Designing a minibinder against gamma-glutamyl cyclotransferase

The target is gamma-glutamyl cyclotransferase from Comamonadaceae.

Target sequence: MTAPSDLHVFVYGTLRRGEANDINRLRPAPRYLGQARICGVLYDLGPYPGLVLGGTDPVLGEVYAIVPELERQLDAIEAVAPVPSGEYARRHVELVLDGRPLRCLVYEIDPLRVRGRPRINAGDWLQRR

Starting binder: RRFYASPEEYARIARAALRRARAEVRERYGSYPDPEDEDNDAEFRFLYRPFALELLTGEIELD

A model of the two together, with the target as the first chain:
Amino acid sequence: MTAPSDLHVFVYGTLRRGEANDINRLRPAPRYLGQARICGVLYDLGPYPGLVLGGTDPVLGEVYAIVPELERQLDAIEAVAPVPSGEYARRHVELVLDGRPLRCLVYEIDPLRVRGRPRINAGDWLQRR
Amino acid sequence: RRFYASPEEYARIARAALRRARAEVRERYGSYPDPEDEDNDAEFRFLYRPFALELLTGEIELD
Repeated sequence: MTAPSDLHVFVYGTLRRGEANDINRLRPAPRYLGQARICGVLYDLGPYPGLVLGGTDPVLGEVYAIVPELERQLDAIEAVAPVPSGEYARRHVELVLDGRPLRCLVYEIDPLRVRGRPRINAGDWLQRR
Repeated sequence: RRFYASPEEYARIARAALRRARAEVRERYGSYPDPEDEDNDAEFRFLYRPFALELLTGEIELD
């Protein structure tokens, strides 16, 4: 009972550092832990991406430690709760960062939203060309 | 400016962000958001997020 319990989030799109909705603009501030890759397919919806989990292809993202208040802010930004749009759903993924296993929140897009959209083959929103 | 983190506060923020995104789509495209126009719909959903973020940070105020 000596360490605070941190939540972890994996962000792959507009929440990334320097992107349109940069998570680092929110308070209480997230703590950057590093980059990681998870299995999924990244789709290009034009002004933003969507991730569908699964498969063997890597998707690059950034991992942050966050407090529960920031998690609620992210749910609101991604329109998951309390006023859901239905576009994104909360998921958790297991990944390894610097030799440590972490369970991370990720916002997965509804697969119906990406029907007919091009894949971002590099698996990296910043490499989307 | 930090609000208490109640569901009602986040709902007010979300509704305000939706109103601003609808208004911006109308200004840019001359029509309300149209889910059958894939580019219009994607732009509407994109605009919602920075408005929600700016309301959360206090960069813009609730109406």

Every structure and change in binding here is a prediction, with nothing measured in the lab.

Mutant 1. Problem: The binder's loop residue Arg2 grazes the target's Arg27. Is arginine 2 to leucine worth making for tighter binding? Solution: No, it is predicted to bind worse, so the starting design remains the template. Leu2 only brushes the target's Glu69 and Gln73, and such faint contacts do not explain the loss.

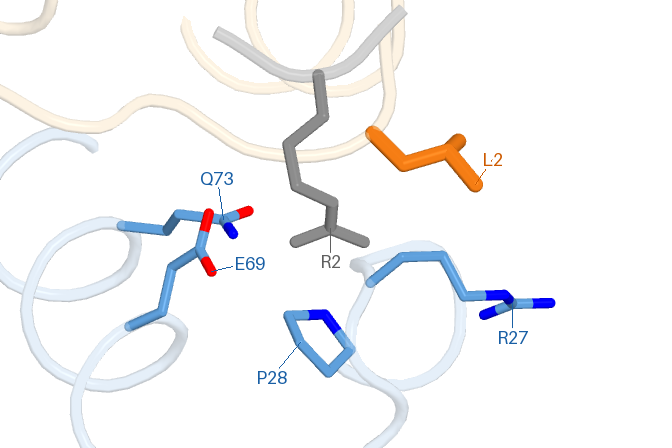
Arginine 2 to leucine, with the old side chain in gray, the new one in orange, and target residues Arg27, Pro28, Glu69 and Gln73 in blue. Only one of the repeated predictions is pictured each time, with dashes for its possible hydrogen bonds; the text counts only contacts that most of the models share.

Mutant 2. Problem: The binder's loop residue Ala5 skims the target's Arg72, while Ala42 and Glu43 in helix 2 lie lightly against the target around Pro47. Do alanine 5 to threonine, alanine 42 to lysine and glutamate 43 to valine together reduce affinity? Solution: Yes, predicted affinity falls sharply. Thr5 grazes the target's Glu69, and Val43 finds no lasting partner. Lys42 rests on the target's Leu45 near Arg117, so charge repulsion may contribute.

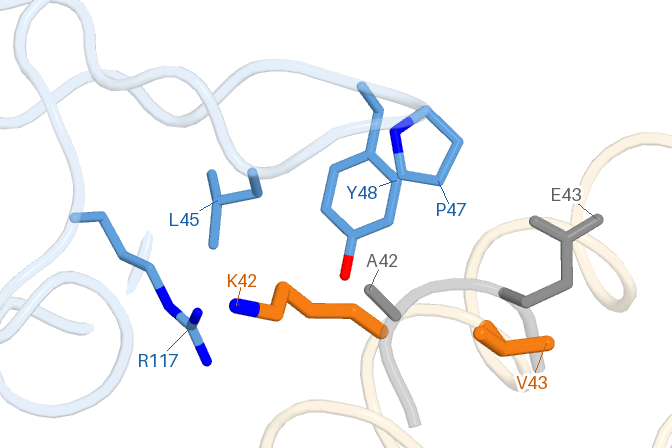
Alanine 42 to lysine and glutamate 43 to valine, with target Leu45, Pro47, Tyr48 and Arg117.

Mutant 3. Problem: Tyr10 in binder helix 1 lies against the target's Arg72, Gln73 and Pro82, and Leu56 in helix 2 against its Gln73 and Ile77. How does binding shift with tyrosine 10 to threonine, leucine 56 to isoleucine and, in the loop, alanine 5 to tyrosine? Solution: Modelled binding shifts far downward. Tyr5 makes a backbone hydrogen bond to the target's Arg72 and Ile56 keeps leucine's partners, but Thr10 hardly reaches the surface. Losing the ring at position 10 is one plausible cause.

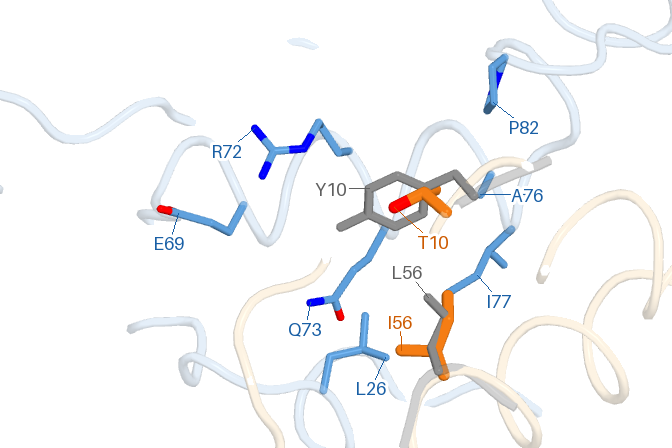
Tyrosine 10 to threonine and leucine 56 to isoleucine, with target Arg72, Gln73, Ile77 and Pro82.

Mutant 4. Problem: Arg49 in binder helix 2 forms salt bridges with the target's Glu78 and Glu87 and leans on its Tyr48, Ile77 and Tyr88. Is arginine 49 to lysine beneficial, detrimental or neutral? Solution: Neutral in the prediction, and the template keeps arginine. Lys49 retains the target's Ile77 and Glu78 as partners, suggesting that one salt bridge and some packing suffice.

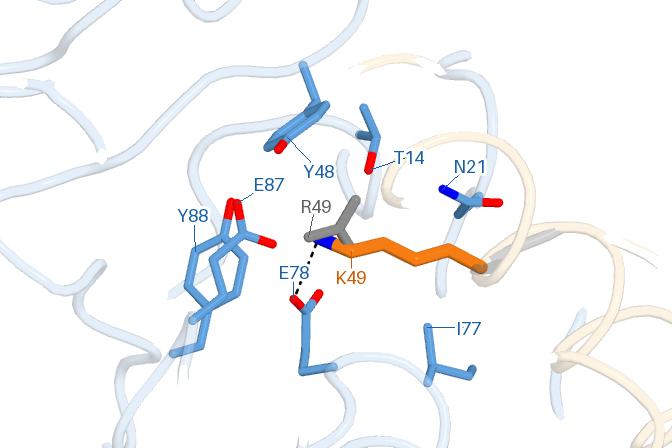
Arginine 49 to lysine, with target Ile77, Glu78, Glu87 and Tyr88.

Mutant 5. Problem: Ala14 in binder helix 1 sits against the target's Val83. Does the alanine 14 to isoleucine mutant bind less or more avidly than the template? Solution: Far less avidly, by prediction. Ile14 touches the target's Ala76 and Pro82 as well as Val83. More contact need not mean a better fit: the branched side chain may crowd a space suited to a methyl group.

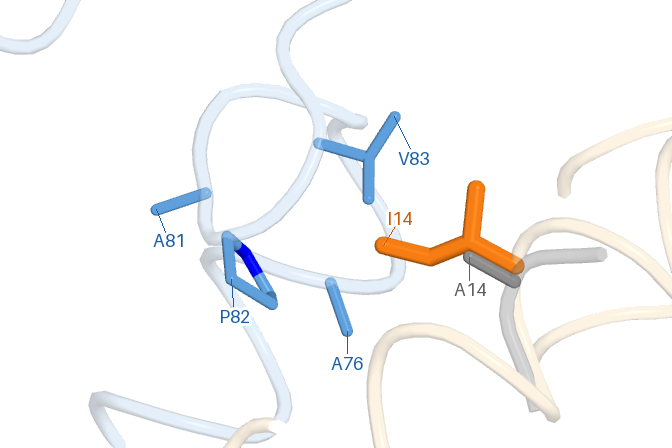
Alanine 14 to isoleucine, with target Ala76, Pro82 and Val83.

Mutant 6. Problem: In binder helix 2, Glu38 makes a backbone hydrogen bond to the target's Arg117, Pro50 grazes its Asn21, and Thr57 skims its Arg25 and Leu26. Is a mutant combining glutamate 38 to phenylalanine, proline 50 to glutamine and threonine 57 to isoleucine worth synthesizing? Solution: Likely yes. Predicted binding improves, and all three substitutions enter the template. Ile57 settles onto the target's Arg25 and Leu26, while Gln50 still only grazes Asn21 and Phe38 has no consistent partner. The binder's Tyr4 and Arg49 gain backbone hydrogen bonds to the target's Glu69 and Asn21, respectively, though its Glu59 loses a salt bridge to Arg25. Better hydrophobic packing and a helix relieved of proline could both help, but neither is tested alone.

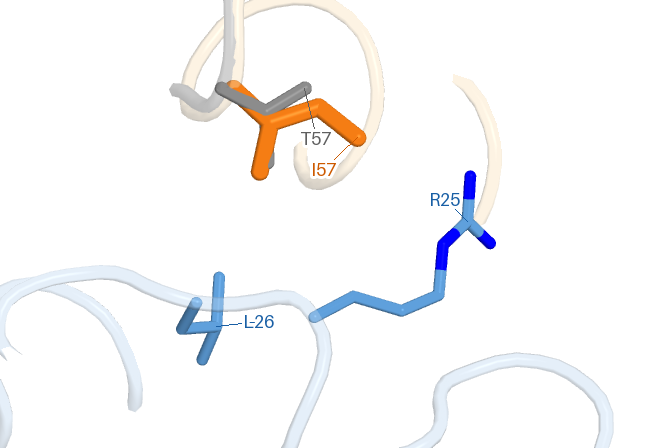
Threonine 57 to isoleucine, with target Arg25 and Leu26.

Mutant 7. Problem: The binder's Arg49 still pairs with the target's Glu78 and Glu87. Does arginine 49 to aspartate reduce affinity? Solution: Yes, expected affinity drops steeply, and the binder cannot be placed reliably. A short, negative side chain is probably repelled by the two glutamates.

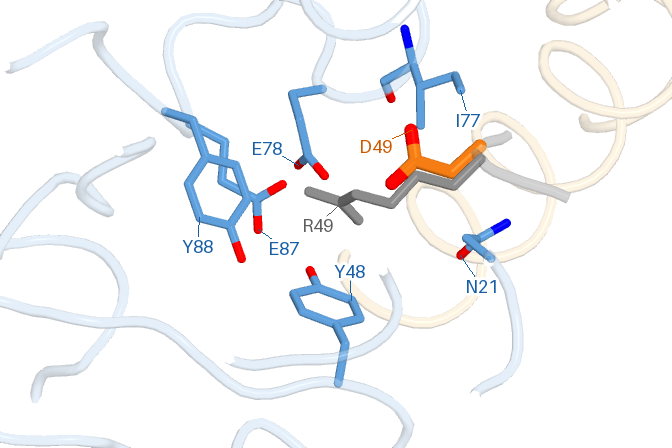
Arginine 49 to aspartate, overlaid on the template's pose, with target Ile77, Glu78 and Glu87.

Mutant 8. Problem: Phe46 in binder helix 2 covers the target's Ala20, Pro47 and Tyr48. How does binding shift, if at all, with phenylalanine 46 to methionine? Solution: Computed binding hardly moves, so phenylalanine stays. Met46 holds only the target's Pro47, and the two recently gained hydrogen bonds disappear while the binder's Glu59 regains its salt bridge. A flexible hydrophobic chain seems an adequate stand-in for the ring.

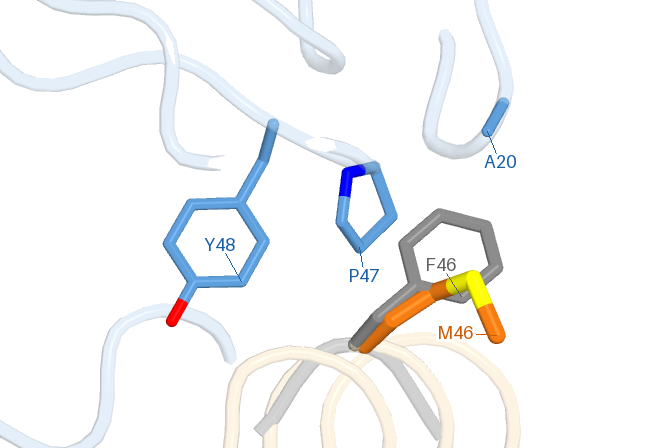
Phenylalanine 46 to methionine, with target Ala20, Pro47 and Tyr48.

Mutant 9. Problem: Leu53 in binder helix 2 nestles among the target's Asn21, Arg25 and Ile77. Which label fits leucine 53 to methionine: beneficial, detrimental or neutral? Solution: The prediction is neutral, leaving the template unchanged. Met53 trades the target's Ile77 for Leu26, apparently an even exchange of nonpolar contacts.

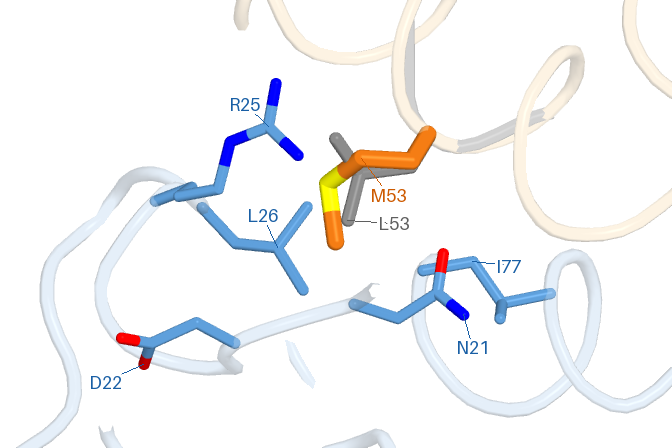
Leucine 53 to methionine, with target Asn21, Arg25, Leu26 and Ile77.

Mutant 10. Problem: Ala11 in binder helix 1 brushes the target's Pro82 and Val83, while the binder's Phe46 and Leu56 cover the target around Pro47 and Ile77. With alanine 11 to valine, phenylalanine 46 to tyrosine and leucine 56 to asparagine, is binding less or more avid? Solution: Much less avid in the prediction, with no trustworthy pose to inspect. Polar groups at two packing positions may be costly, since burying them means shedding water.

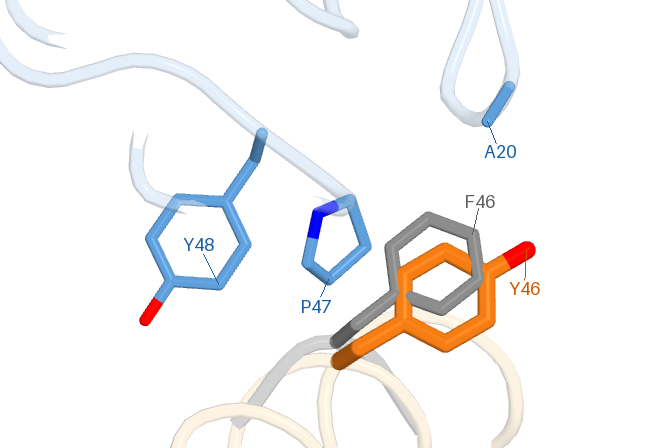
Phenylalanine 46 to tyrosine, overlaid on the template's pose, with target Ala20, Pro47 and Tyr48.

Mutant 11. Problem: Arg45 in binder helix 2 rests on the target's Tyr48 and pairs with its Glu87, while the binder's Tyr10 and Leu56 both meet the target's Gln73. Are tyrosine 10 to arginine, arginine 45 to tyrosine and leucine 56 to lysine worth making together? Solution: No, the mutant is expected to bind far worse, and its placement is uncertain. It removes a salt-bridging charge and puts charges at two packing positions, any of which could hurt.

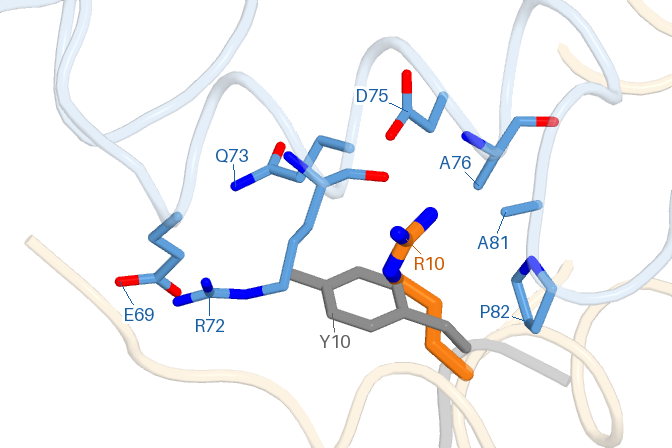
Tyrosine 10 to arginine, overlaid on the template's pose, with target Arg72, Gln73 and Pro82.

Mutant 12. Problem: The binder's Tyr10 spans the target's Arg72, Gln73 and Pro82, whereas binder residues Ala11 and Gln50 make only glancing contact. Do tyrosine 10 to leucine, alanine 11 to valine and glutamine 50 to valine reduce affinity? Solution: Yes, the predicted loss is large, and no dependable pose emerges. All three mutants lacking Tyr10 fare badly, which suggests the ring matters, though each carries other substitutions.

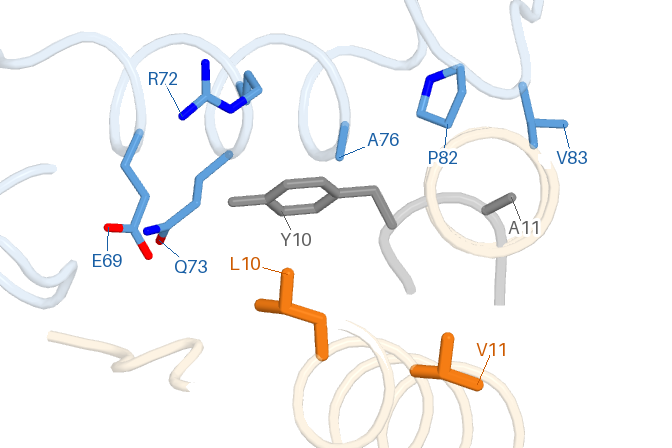
Tyrosine 10 to leucine and alanine 11 to valine, overlaid on the template's pose, with target Arg72, Gln73, Pro82 and Val83.

Mutant 13. Problem: Arg15 in binder helix 1 just reaches the target's Val83. How does binding shift with arginine 15 to histidine? Solution: Predicted binding shifts upward, and His15 joins the template. It lies against the target's Val83, where a compact, mostly uncharged ring probably suits the nonpolar surface better. Elsewhere, the binder's Glu59 recovers its salt bridge with the target's Arg25, and binder Tyr4 loses its hydrogen bond.

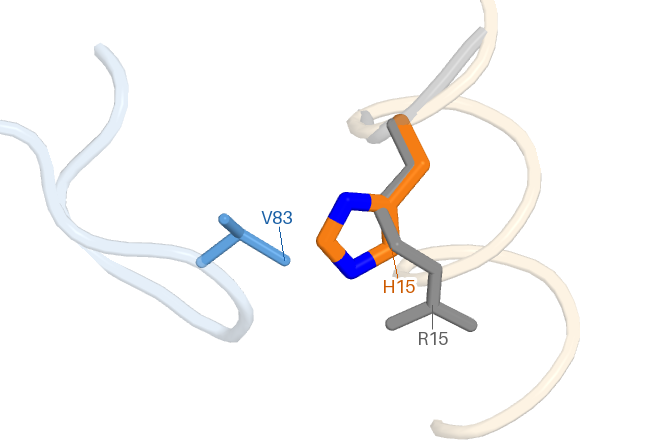
Arginine 15 to histidine, with target Val83.

Mutant 14. Problem: The binder's loop residue Tyr4 now only grazes the target's Glu69, Ala11 skims its Pro82 and Val83, and Arg49 pairs with its Glu87. Is combining tyrosine 4 to asparagine, alanine 11 to valine and arginine 49 to lysine beneficial, detrimental or neutral? Solution: Neutral as computed, so none is kept. Asn4 stays peripheral, Val11 rests on the target's Pro82, and Lys49 pairs with its Glu78. Valine's acceptance here suggests it is not the main trouble in mutants 10 and 12.

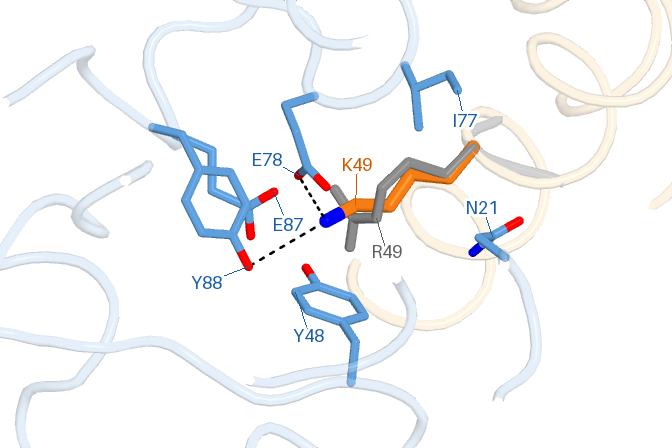
Arginine 49 to lysine, with target Asn21, Ile77, Glu78 and Glu87.

Mutant 15. Problem: The binder's Arg49 engages the target's Asn21, Tyr48, Ile77 and Glu87. Does arginine 49 to lysine alone make this template bind less or more avidly? Solution: About equally avidly, by prediction, and arginine stays. Lys49 lies on the target's Ile77, pairs with Glu78 and hydrogen bonds to Tyr88. Either long, positive side chain appears to serve.

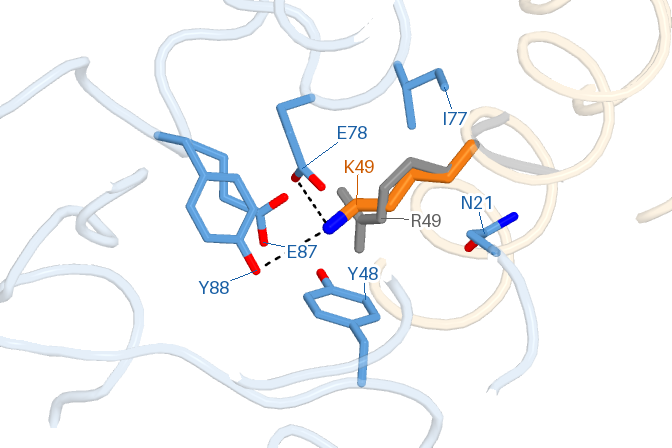
Arginine 49 to lysine, with target Ile77, Glu78 and Tyr88.

Mutant 16. Problem: In binder helix 2, Asp41 forms a salt bridge with the target's Arg113 and Glu43 brushes its Pro47; in helix 1, Ala11 skims its Pro82 and Val83. Is a mutant with alanine 11 to isoleucine, aspartate 41 to proline and glutamate 43 to asparagine worth synthesizing? Solution: No, modelled binding is worse. Ile11 presses on the target's Pro82 and Val83 and Asn43 remains marginal, but Pro41 loses the salt bridge. That loss, or proline's strain on the helix, may outweigh the added packing.

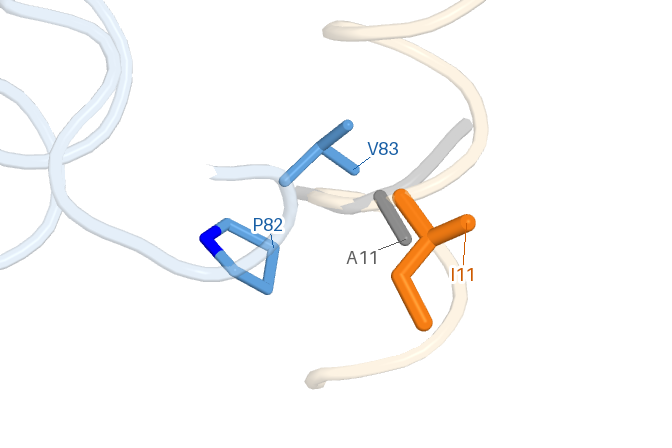
Alanine 11 to isoleucine, with target Pro82 and Val83.

Mutant 17. Problem: Leu18 in binder helix 1 grazes the target's Val83; in helix 2, Arg45 pairs with its Glu87 and Ala52 sits on its Ile77. Do leucine 18 to asparagine, arginine 45 to glutamate and alanine 52 to leucine reduce affinity? Solution: Yes, predicted affinity falls greatly. Asn18 loses touch, Glu45 faces the like charge of the target's Glu87, and Leu52 meets its Ala76 and Ile77. Repulsion is a likely contributor, though crowding by leucine may also count.

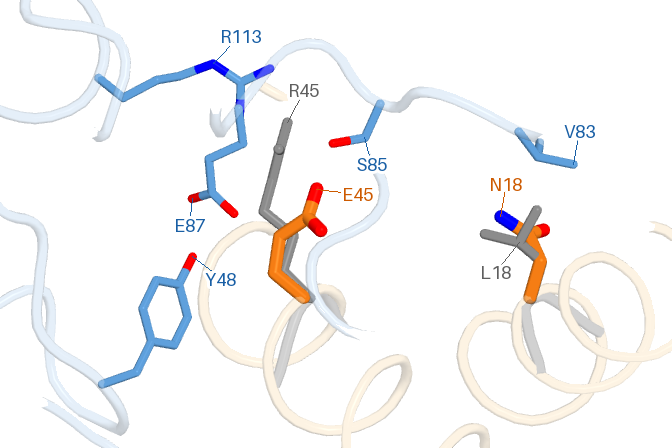
Arginine 45 to glutamate and leucine 18 to asparagine, with target Tyr48, Val83, Glu87 and Arg113.

Mutant 18. Problem: The binder's Arg49 both leans on the target's Tyr48 and Ile77 and pairs with its Glu87. How does binding shift with arginine 49 to leucine? Solution: Computed binding shifts steeply downward. Leu49 still touches the target's Ile77 but cannot form a salt bridge. With lysine tolerated and aspartate costly, positive charge looks like the key property here.

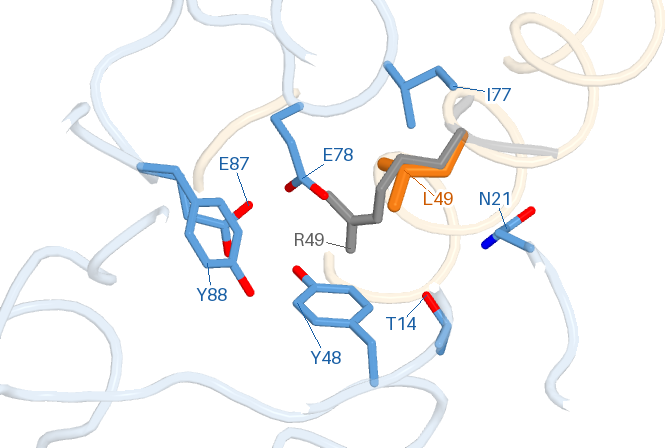
Arginine 49 to leucine, with target Tyr48, Ile77, Glu78 and Glu87.

The best design is mutant 13, which combines arginine 15 to histidine, glutamate 38 to phenylalanine, proline 50 to glutamine and threonine 57 to isoleucine. It is predicted to bind far better than the start, with a confidently modelled interface.

Final binder: RRFYASPEEYARIAHAALRRARAEVRERYGSYPDPEDFDNDAEFRFLYRQFALELLIGEIELD

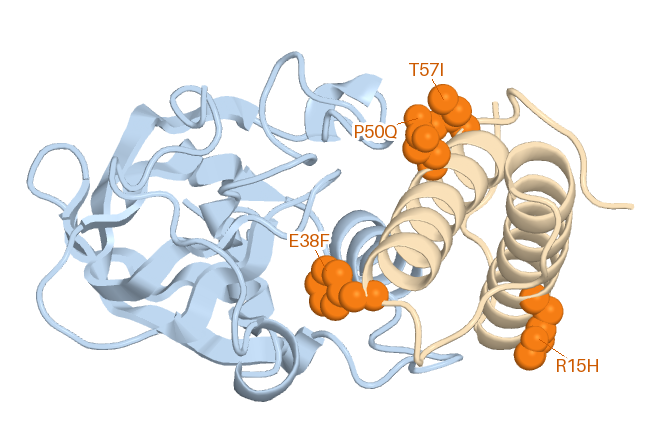
The whole final complex, with the target in pale blue, the binder in pale orange, and side chains that differ from the start as orange spheres.

The predictions favor a binder whose helix 2 brings positive charge to the target's Glu78 and Glu87: arginine or lysine at position 49 and, less certainly, arginine at 45. Around these they favor hydrophobic side chains, with phenylalanine or methionine at 46, leucine or methionine at 53, and probably leucine at 56 and isoleucine at 57. In the final model, the binder's Phe38 also rests on the target's Leu45, Arg113 and Arg117, and binder Asp41 and Glu59 pair with target Arg113 and Arg25. The binder's own Tyr48, never varied, lies on the target's Ile77 and Ala79 and hydrogen bonds to the backbone of Ala76.

On helix 1, the predictions favor tyrosine at 10, a small alanine at 14 and histidine at 15, which together cover the target's Pro82 and Val83. They argue most directly against an acidic or nonpolar residue at 49 and a bulky one at 14. Combined substitutions also caution against lysine at 42, glutamate at 45, polar residues at 56 and proline within helix 2.